# Designing a minibinder against a β-sheet edge of Hfq

The edge of a β-sheet poses a mixed chemical problem: its backbone offers hydrogen bonds in a fixed geometry, while the side chains beside it can be greasy, aromatic or charged. A binder has to accommodate both at once. Here the sheet belonged to the RNA-binding protein Hfq from Alphaproteobacteria, and the binder was a 92-residue miniprotein. All structures and binding changes described below were computed, not measured.

Target sequence: MTNKGELVKNLQDNYFNNIIKNKEHVEINLINGLILKGKLVKFDNFSILLDFNGNLNLVYKHSISHILKKNKK

Starting binder: MDDFELAAELLDKLSRKFNVQIIGKPRNLEELVSAVFTFLEVEPEIYGSDKSGVPSIIELYKRFRKRHPGKTDGVSPEEVIEFLREILKEIS

Computed backbone of the complex, before any changes:
């Protein structure tokens, strides 16, 4: 688990870093069914920080079901 | 209310002072402390204000990091609560 956990974390960090680098807008689908939208500003091991029109949302990763990229076109 | 729940409540109060909405709840002290650090490391750049107690909060953060250079090693709920209360006092 520890070695697999670090590899998964590194892949996840790369995923989030690319979203930030590409200035992508995302849709955060929560496990409770709610959906948040915005730009990914920062993340840590356990959470992401999402900016929607100046409104910051700190979202714990364990509350996230999945993420969709919405920045095309 | 146990000490973890109190710490989580103080974090929620802190997030409101920084105009940050928290979605979900921390499951342990490491997650809670990480969220506080995320606020402190990003908030000055985002809100652009130097008059809302931010320099004092950075100093409190630095003192806390000196006492706990290892992530959650040796951090107790009581220490987190004290830290959060000091921050909240500085921005009141």
């Amino acid at each position: 688990m520890t070695n697999k956990g670090e590899l998964v974390k590194n892949l996840q960090d790369n995923y989030f870093n690319n979203i930030i680098k590409n200035k992508e807008h995302v849709e955060i689908n929560l496990i409770n069914g709610l959906i948040l939208k915005g730009k990914l500003v920062k993340f840590d091991n356990f959470s992401i920080l999402l900016d929607f029109n100046g409104n910051l949302n700190l979202v714990y990763k364990h509350s996230i079901s999945h993420i969709l990229k919405k920045n095309k076109k | 209310m146990d000490d973890f729940e109190l710490a989580a409540e103080l974090l929620d109060k802190l997030s409101r002072k920084f105009n940050v909405q928290i979605i979900g709840k921390p499951r342990n002290l490491e997650e809670l402390v990480s969220a506080v650090f995320t606020f402190l490391e990003v908030e000055p750049e985002i809100y652009g204000s130097d008059k809302s107690g931010v320099p004092s909060i950075i100093e409190l953060y630095k003192r806390f990091r000196k006492r706990h250079p290892g992530k959650t090693d040796g951090v107790s709920p009581e220490e987190v609560i004290e830290f959060l209360r000091e921050i909240l006092k500085e921005i009141s």

In the starting model, binder Q21 and I23 paired through their backbones with Hfq L56, L58 and Y60. The following loop reached Hfq H62, and the binder's helix 2 lay across the sheet from Hfq F46 to Hfq K42 and L49. Each design was made from, and compared with, the incumbent, the best design up to that point. Residues belong to the binder unless marked as Hfq.

## The paired strand and its flanks

Our calculations indicated that V20Y/Q21L/I46W disfavored complex formation. Y20, just before the strand, reached Hfq L49 as well as L56, and L21 kept the backbone pairing. In helix 2, however, W46 only grazed Hfq L56, against which isoleucine had packed. The larger ring may have fitted poorly, although no swap was tested alone. The starting design remained the incumbent.

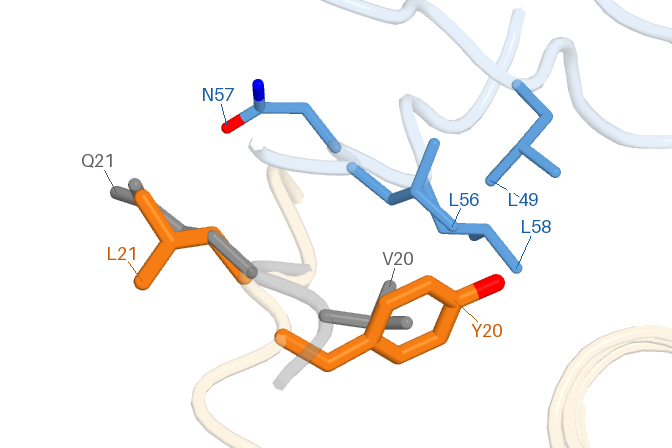
Q21L and V20Y near Hfq L49, L56, N57 and L58, with old side chains in gray, new ones in orange and target residues in blue. Throughout, dashed lines are the polar contacts of just the one model drawn; the description keeps to bonds found in a majority of the models.

Bearing L11F/I22L/F39I, the binder was predicted to bind more strongly. In helix 2, I39 packed against Hfq L58, which phenylalanine had hardly reached. On the strand, L22 kept Hfq L58 but gave up Y60, while F11 in helix 1 remained at the fringe of Hfq Y60. A closer aliphatic fit around Hfq L58 was a plausible cause. All three swaps were carried forward in the new incumbent.

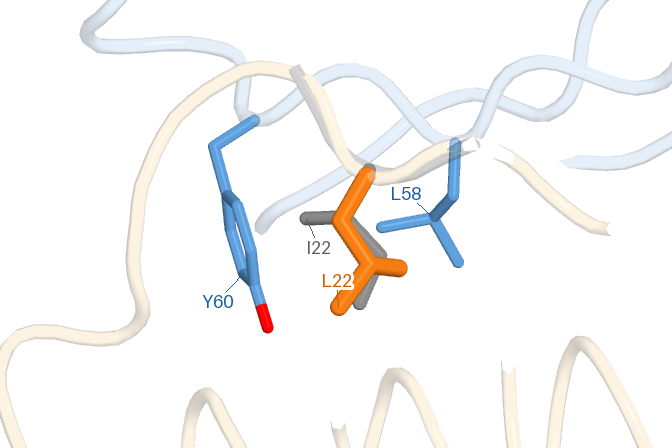
I22L beside Hfq L58 and Y60.

## Helix 2 and the strand across the sheet

For E30N/E31D/E41R, the predicted call was much worse, and no reliable complex emerged. E30 and E31 had rested against Hfq F46, and their shorter replacements offered less hydrocarbon to that ring. R41 put a positive charge where glutamate had formed a salt bridge with Hfq K42. Either change could have contributed.

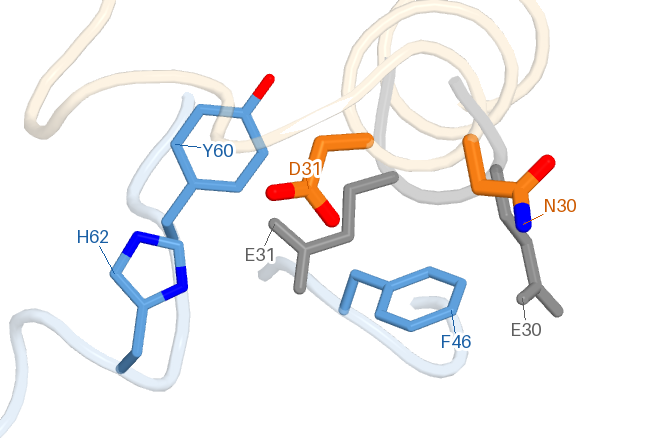
E31D and E30N near Hfq F46, Y60 and H62.

With E31Y/A35E/E41L present, the binder's hold was expected to loosen greatly. Y31 touched Hfq Y60 and H62 in addition to F46, but L41 forfeited the salt bridge to Hfq K42. E35 kept alanine's packing on Hfq L58 and Y60 and hydrogen-bonded to Hfq S47, yet brought its charge close to Hfq D44. Crowding and repulsion there may have outweighed the added contacts.

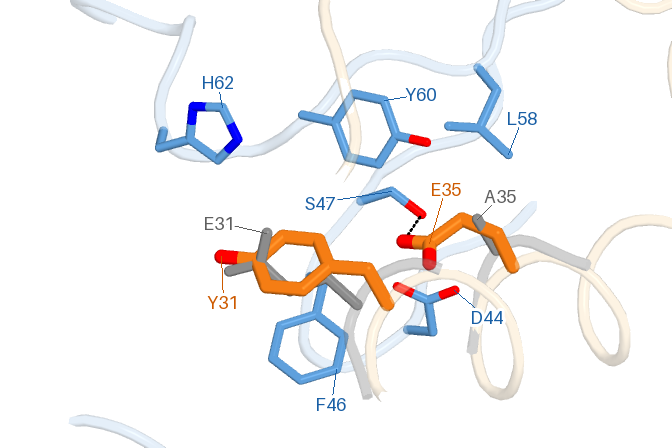
A35E and E31Y among Hfq D44, F46, S47, L58, Y60 and H62.

In the modelled complex, I23M/R27E/E41L bound far less favorably than the incumbent. M23 preserved the strand pairing and touched Hfq L36, N57 and V59, but lost Hfq L30, suggesting that branched isoleucine filled this patch better. In the loop, E27 lacked arginine's hydrogen bond to Hfq H62, and L41 again removed the salt bridge.

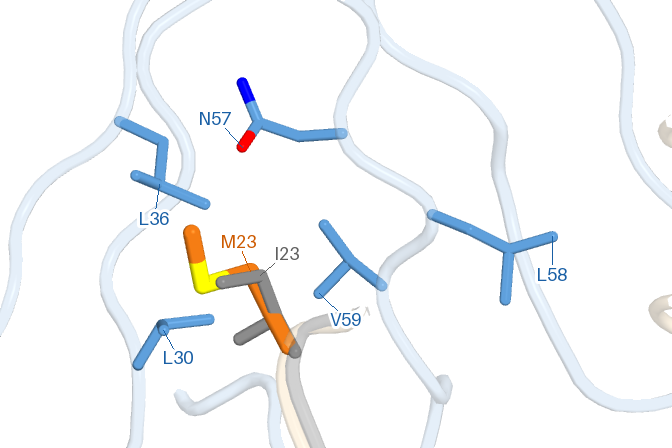
I23M near Hfq L30, L36, N57, L58 and V59.

E31D/A35L/I39V was evaluated computationally, and the call was strongly unfavorable, with no dependable binding pose. A35 had sat against Hfq L58 and Y60, where leucine may have been too large. The other swaps shortened side chains that had packed on Hfq F46 and L58, so the causes could not be separated.

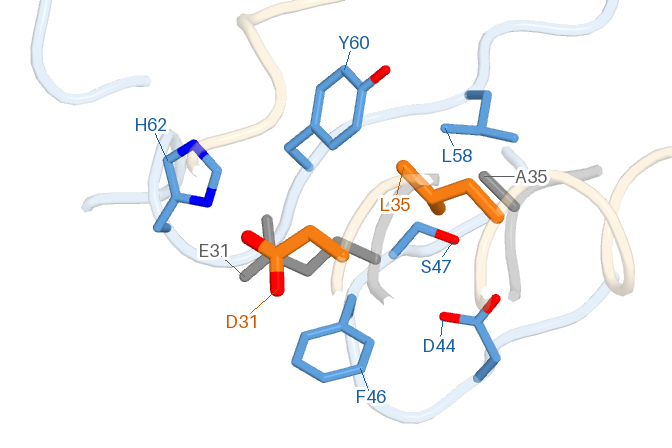
A35L and E31D near Hfq D44, F46, S47, L58, Y60 and H62.

The calculations indicated that E31L/T38H/Y47M heavily disfavored the complex, which could not be placed with confidence. T38, midway along helix 2, had combined a hydrogen bond to Hfq D44 with packing on Hfq K42 and L49, a dual role that a bulky imidazole might not reproduce. L31 removed a polar group beside Hfq F46, while Y47 had made no steady contact.

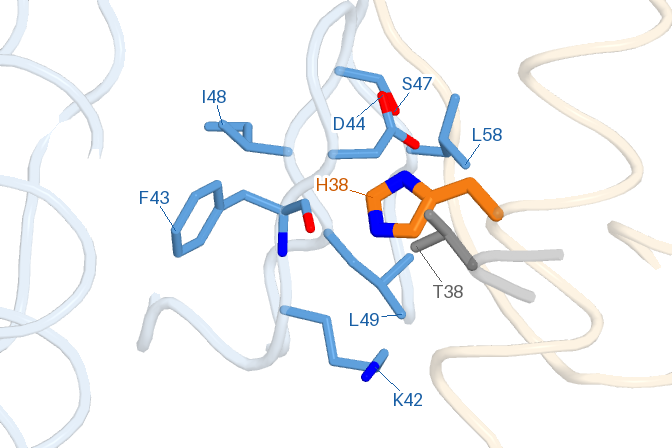
T38H, overlaid on the earlier design's pose, near Hfq K42, D44, S47, L49 and L58.

Carrying L22F/G24A/T38A, the binder was predicted to bind far more weakly, again without a trustworthy pose. A38 lacked the hydroxyl that had engaged Hfq D44, and F22 added bulk at the contact with Hfq L58. G24, at the strand's exit near Hfq Y60 and S63, may have allowed a backbone turn or close approach that larger residues resist.

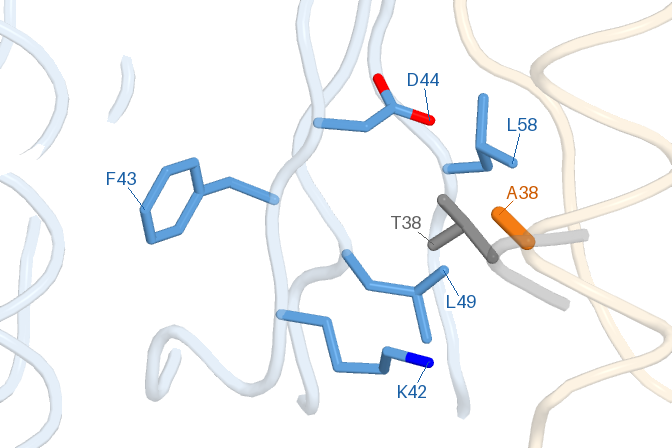
T38A near Hfq K42, F43, D44, L49 and L58.

## The rim around Hfq K42, F46 and H62

For F11H/E41D/Y47Q, the computed call was no appreciable difference. H11 packed against and hydrogen-bonded to Hfq Y60, whereas the shorter D41 touched Hfq K42 without forming the salt bridge. Q47, like tyrosine, stayed clear of the target. The gain and loss may have cancelled, or both may have been minor. The incumbent was retained.

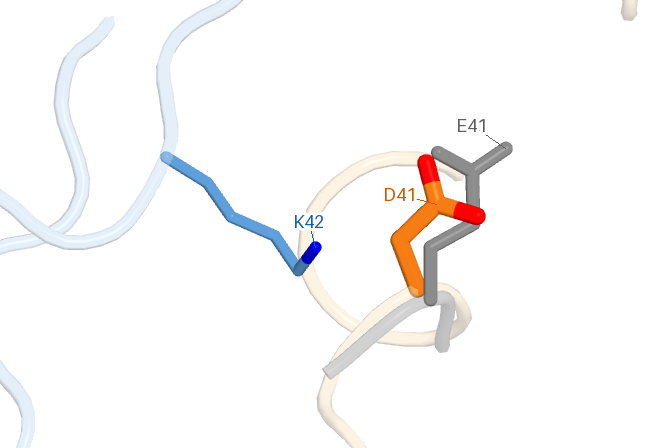
E41D beside Hfq K42.

With K25D/R27Y/E41D in place, the modelled hold loosened sharply. D41 kept the salt bridge this time, and D25 retained the loop's backbone hydrogen bond to Hfq H62. Y27 packed on that histidine without arginine's hydrogen bond, and A35 lost Hfq Y60. Because D41 had been tolerated in the previous design, the loop swaps, which removed two positive charges, were the likelier cause.

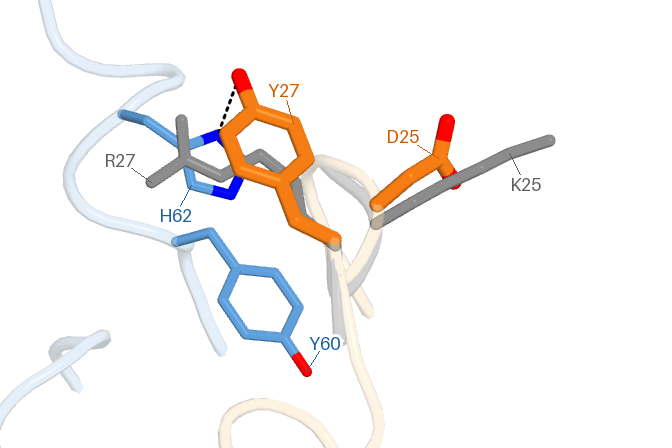
K25D and R27Y near Hfq Y60 and H62.

In the predictions, G24F/E30G/E31M bound much less favorably than the incumbent and adopted no convincing pose. F24 placed a large ring at the strand's exit. G30 removed a side chain from Hfq F46 and probably weakened the start of helix 2, while M31 kept length but lost the polar tip.

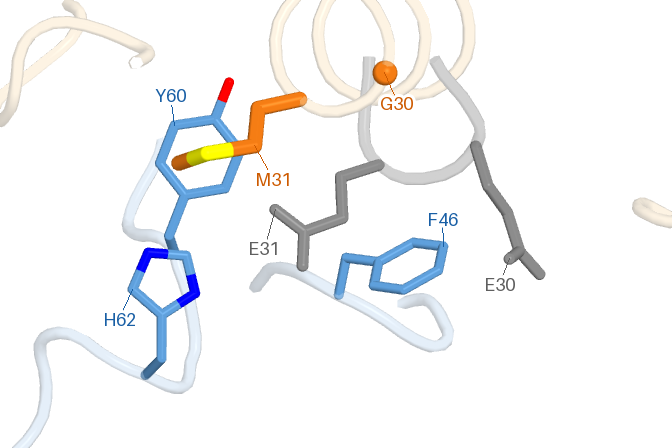
E31M and E30G near Hfq F46, Y60 and H62.

E30R/E31Q/E43L was evaluated, and the predicted effect on binding was favorable. R30 and Q31 both kept the packing on Hfq F46, and Q31 added a hydrogen bond to Hfq H62, a contact that E31 had made in the starting design but not in the incumbent. S34 shifted from packing on Hfq D44 to hydrogen-bonding with it, and L43 made no steady contact. Long, polar side chains appeared to suit this rim, and shedding negative charge may also have helped. This design became the incumbent, with all three swaps kept.

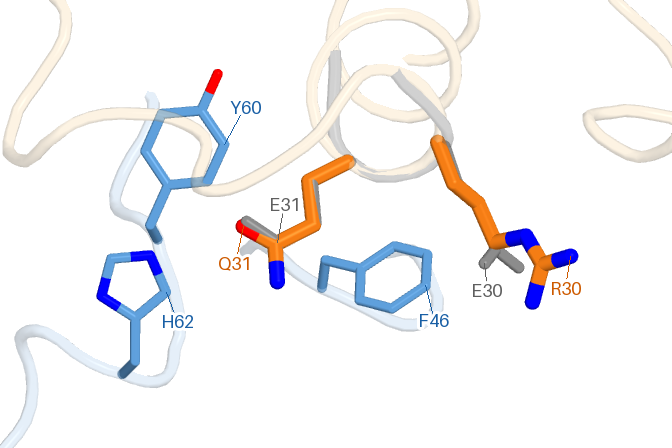
E31Q and E30R near Hfq F46, Y60 and H62.

## Polar positions in the strand, loop and helix 2

Our calculations indicated that Q21R/S34E/V42A was roughly neutral toward complex formation. R21 preserved the pairing, which relied on its backbone. E34 traded serine's hydrogen bond to Hfq D44 for bonds to Hfq N45, at the price of approaching the like charge of Hfq D44. A42 largely withdrew from Hfq K42 and L49. These changes may have offset one another, and none was kept.

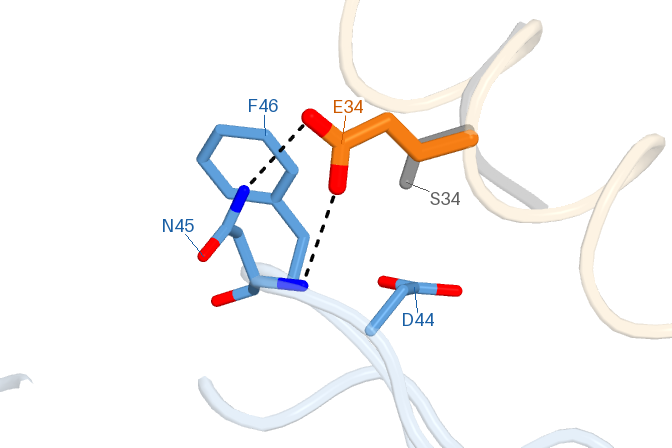
S34E beside Hfq D44, N45 and F46.

Bearing K25A/S34E/E82S, the binder was predicted to bind with about unchanged strength. E34 made the same exchange of partners, and A25 kept the backbone hydrogen bond to Hfq H62, suggesting that the lysine side chain was dispensable. Position 82, in helix 4, had no steady target contact before or after. The incumbent stood.

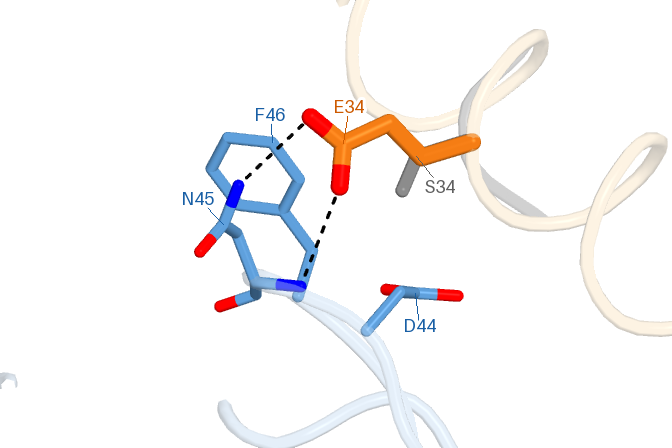
S34E near Hfq D44, N45 and F46.

For Q21T/K25N/R27S, the predicted call was worse. T21 and N25 maintained their backbone hydrogen bonds, but S27 no longer reached Hfq H62. Elsewhere, N19 gained a hydrogen bond to Hfq N55, while A35 lost Hfq Y60 and E41 lost its salt bridge. Since positions 21 and 25 had tolerated other residues, shortening R27 was a reasonable suspect.

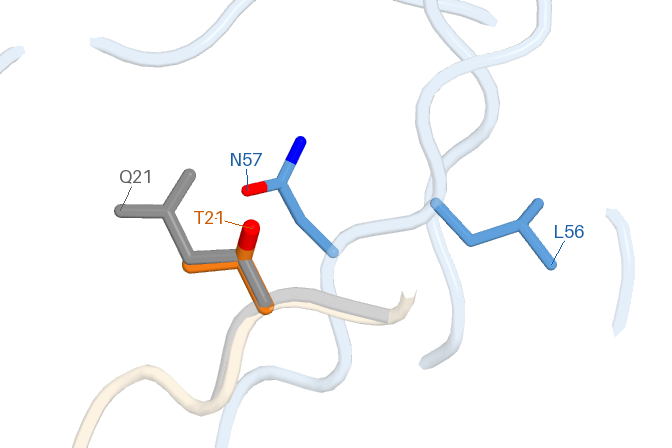
Q21T beside Hfq L56 and N57.

## Side chains around Hfq L58 and Y60

With F11K/I23K/Q31H present, the binder's hold was expected to weaken substantially. K23 brought a charge to the hydrophobic patch, losing both the packing on Hfq L30 and the backbone bond to Hfq Y60. H31 stayed on Hfq F46 but no longer hydrogen-bonded to H62, and K11 lost its marginal contact with Hfq Y60. The fraying of the strand pairing probably contributed.

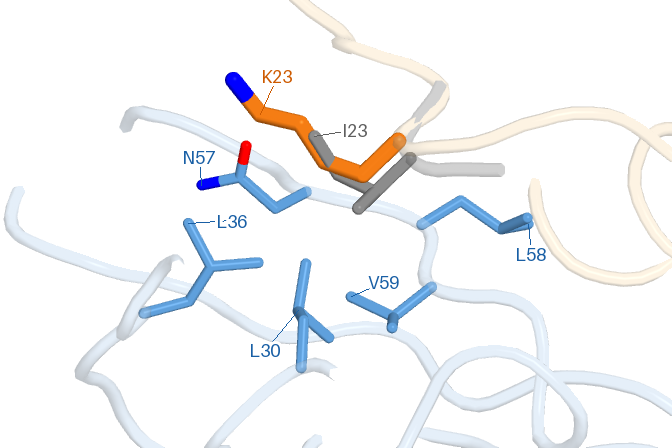
I23K near Hfq L30, L36, N57, L58 and V59.

In the modelled complex, F11L/A35M/V42A bound far less favorably than the incumbent. M35 packed on Hfq S47 and L58 but left Y60, and both the K25 bond to Hfq H62 and the E41 salt bridge disappeared. L11 merely brushed Hfq L58, and A42 again drew back from Hfq K42 and L49. Because L11 was the starting residue and A42 had been tolerated earlier, the bulk of M35 most plausibly unseated the helix.

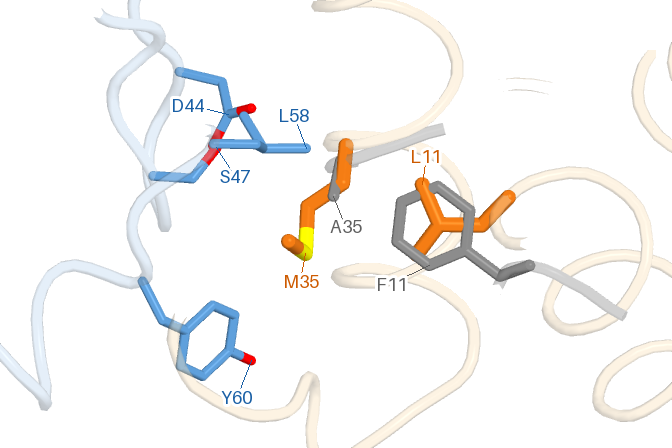
A35M and F11L near Hfq D44, S47, L58 and Y60.

N19F/P26L/R30V was assessed, and the computed call was strongly unfavorable, with no reliable pose. P26 had packed on Hfq Y60 and may have held the loop in shape. V30 offered a short, branched side chain to Hfq F46, and F19 enlarged a residue that had only skimmed Hfq N55 and L56. Their separate effects remained unknown.

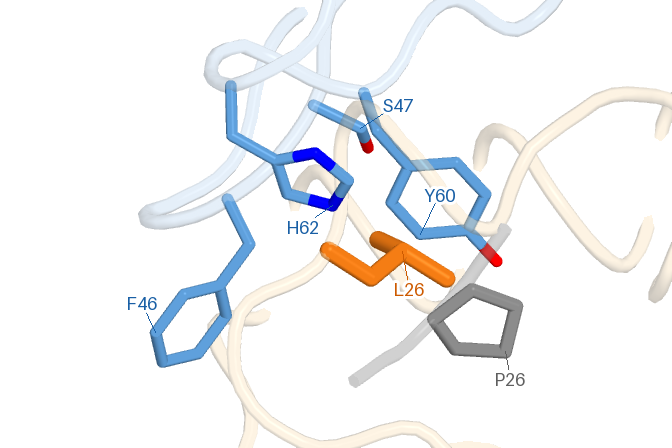
P26L, overlaid on the earlier design's pose, near Hfq F46, S47, Y60 and H62.

The calculations indicated that F11P/R27F/L32Y disfavored complex formation. F27 still packed on Hfq H62, and Y32, like leucine, scarcely touched Hfq Y60. P11 lost its faint contact and may have disrupted helix 1. N19 gained hydrogen bonds to Hfq G54, N55 and L56, but L22 and I46 lost their packing on Hfq L58 and L56, respectively, suggesting a shifted interface.

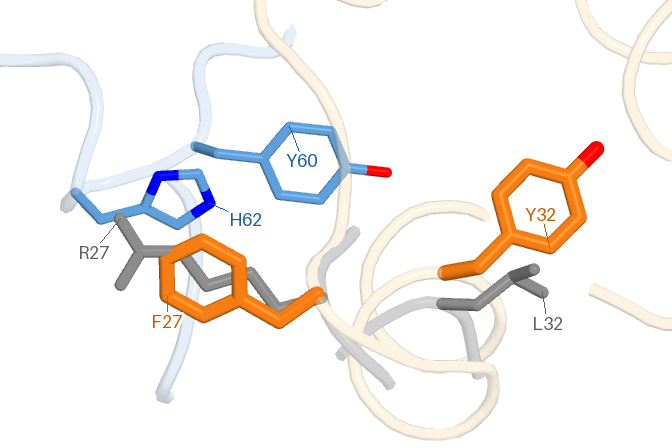
R27F and L32Y near Hfq Y60 and H62.

## What the Hfq site asks of a binder

The best design combined L11F/I22L/F39I with E30R/E31Q/E43L. It was predicted to bind far better than the starting design, and its modelled interface was confident.

Final binder: MDDFELAAELFDKLSRKFNVQLIGKPRNLRQLVSAVFTILEVLPEIYGSDKSGVPSIIELYKRFRKRHPGKTDGVSPEEVIEFLREILKEIS

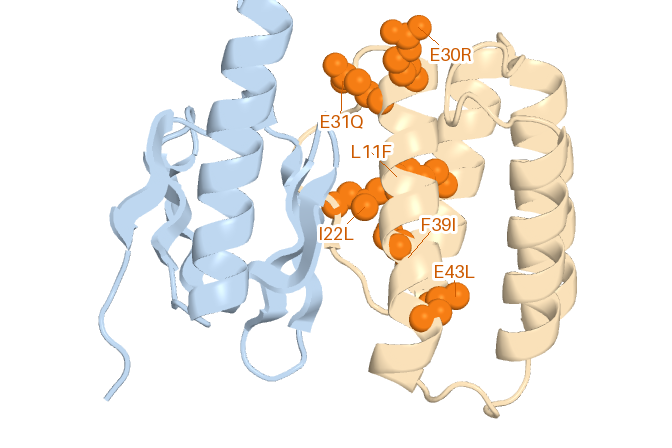
The final complex, with Hfq in pale blue, the binder in pale orange and side chains that differ from the start as orange spheres.

Because swaps were always made in groups, the preferences at single positions are inferences. The predictions favored a strand paired with Hfq L56, L58 and Y60, with isoleucine at 23 against Hfq L30, L36 and V59, and aliphatic residues at 22, 39 and 46 against Hfq L58 and L56. Helix 2 fared best with a small alanine at 35 and a threonine at 38 bonding to Hfq D44. At the rim, the predictions favored long, polar side chains: arginine at 30 and glutamine at 31 on Hfq F46, with that glutamine and arginine at 27 reaching Hfq H62.

Positions 21 and 25, which bound through their backbones, allowed some variation, as did 34 and 42, and an acid at 41 was the best-supported partner for Hfq K42. The predictions argued against enlarging A35, replacing I23, G24, P26, R27 or T38, and placing short side chains at 30 or 31. Added contacts alone did not ensure better predicted binding.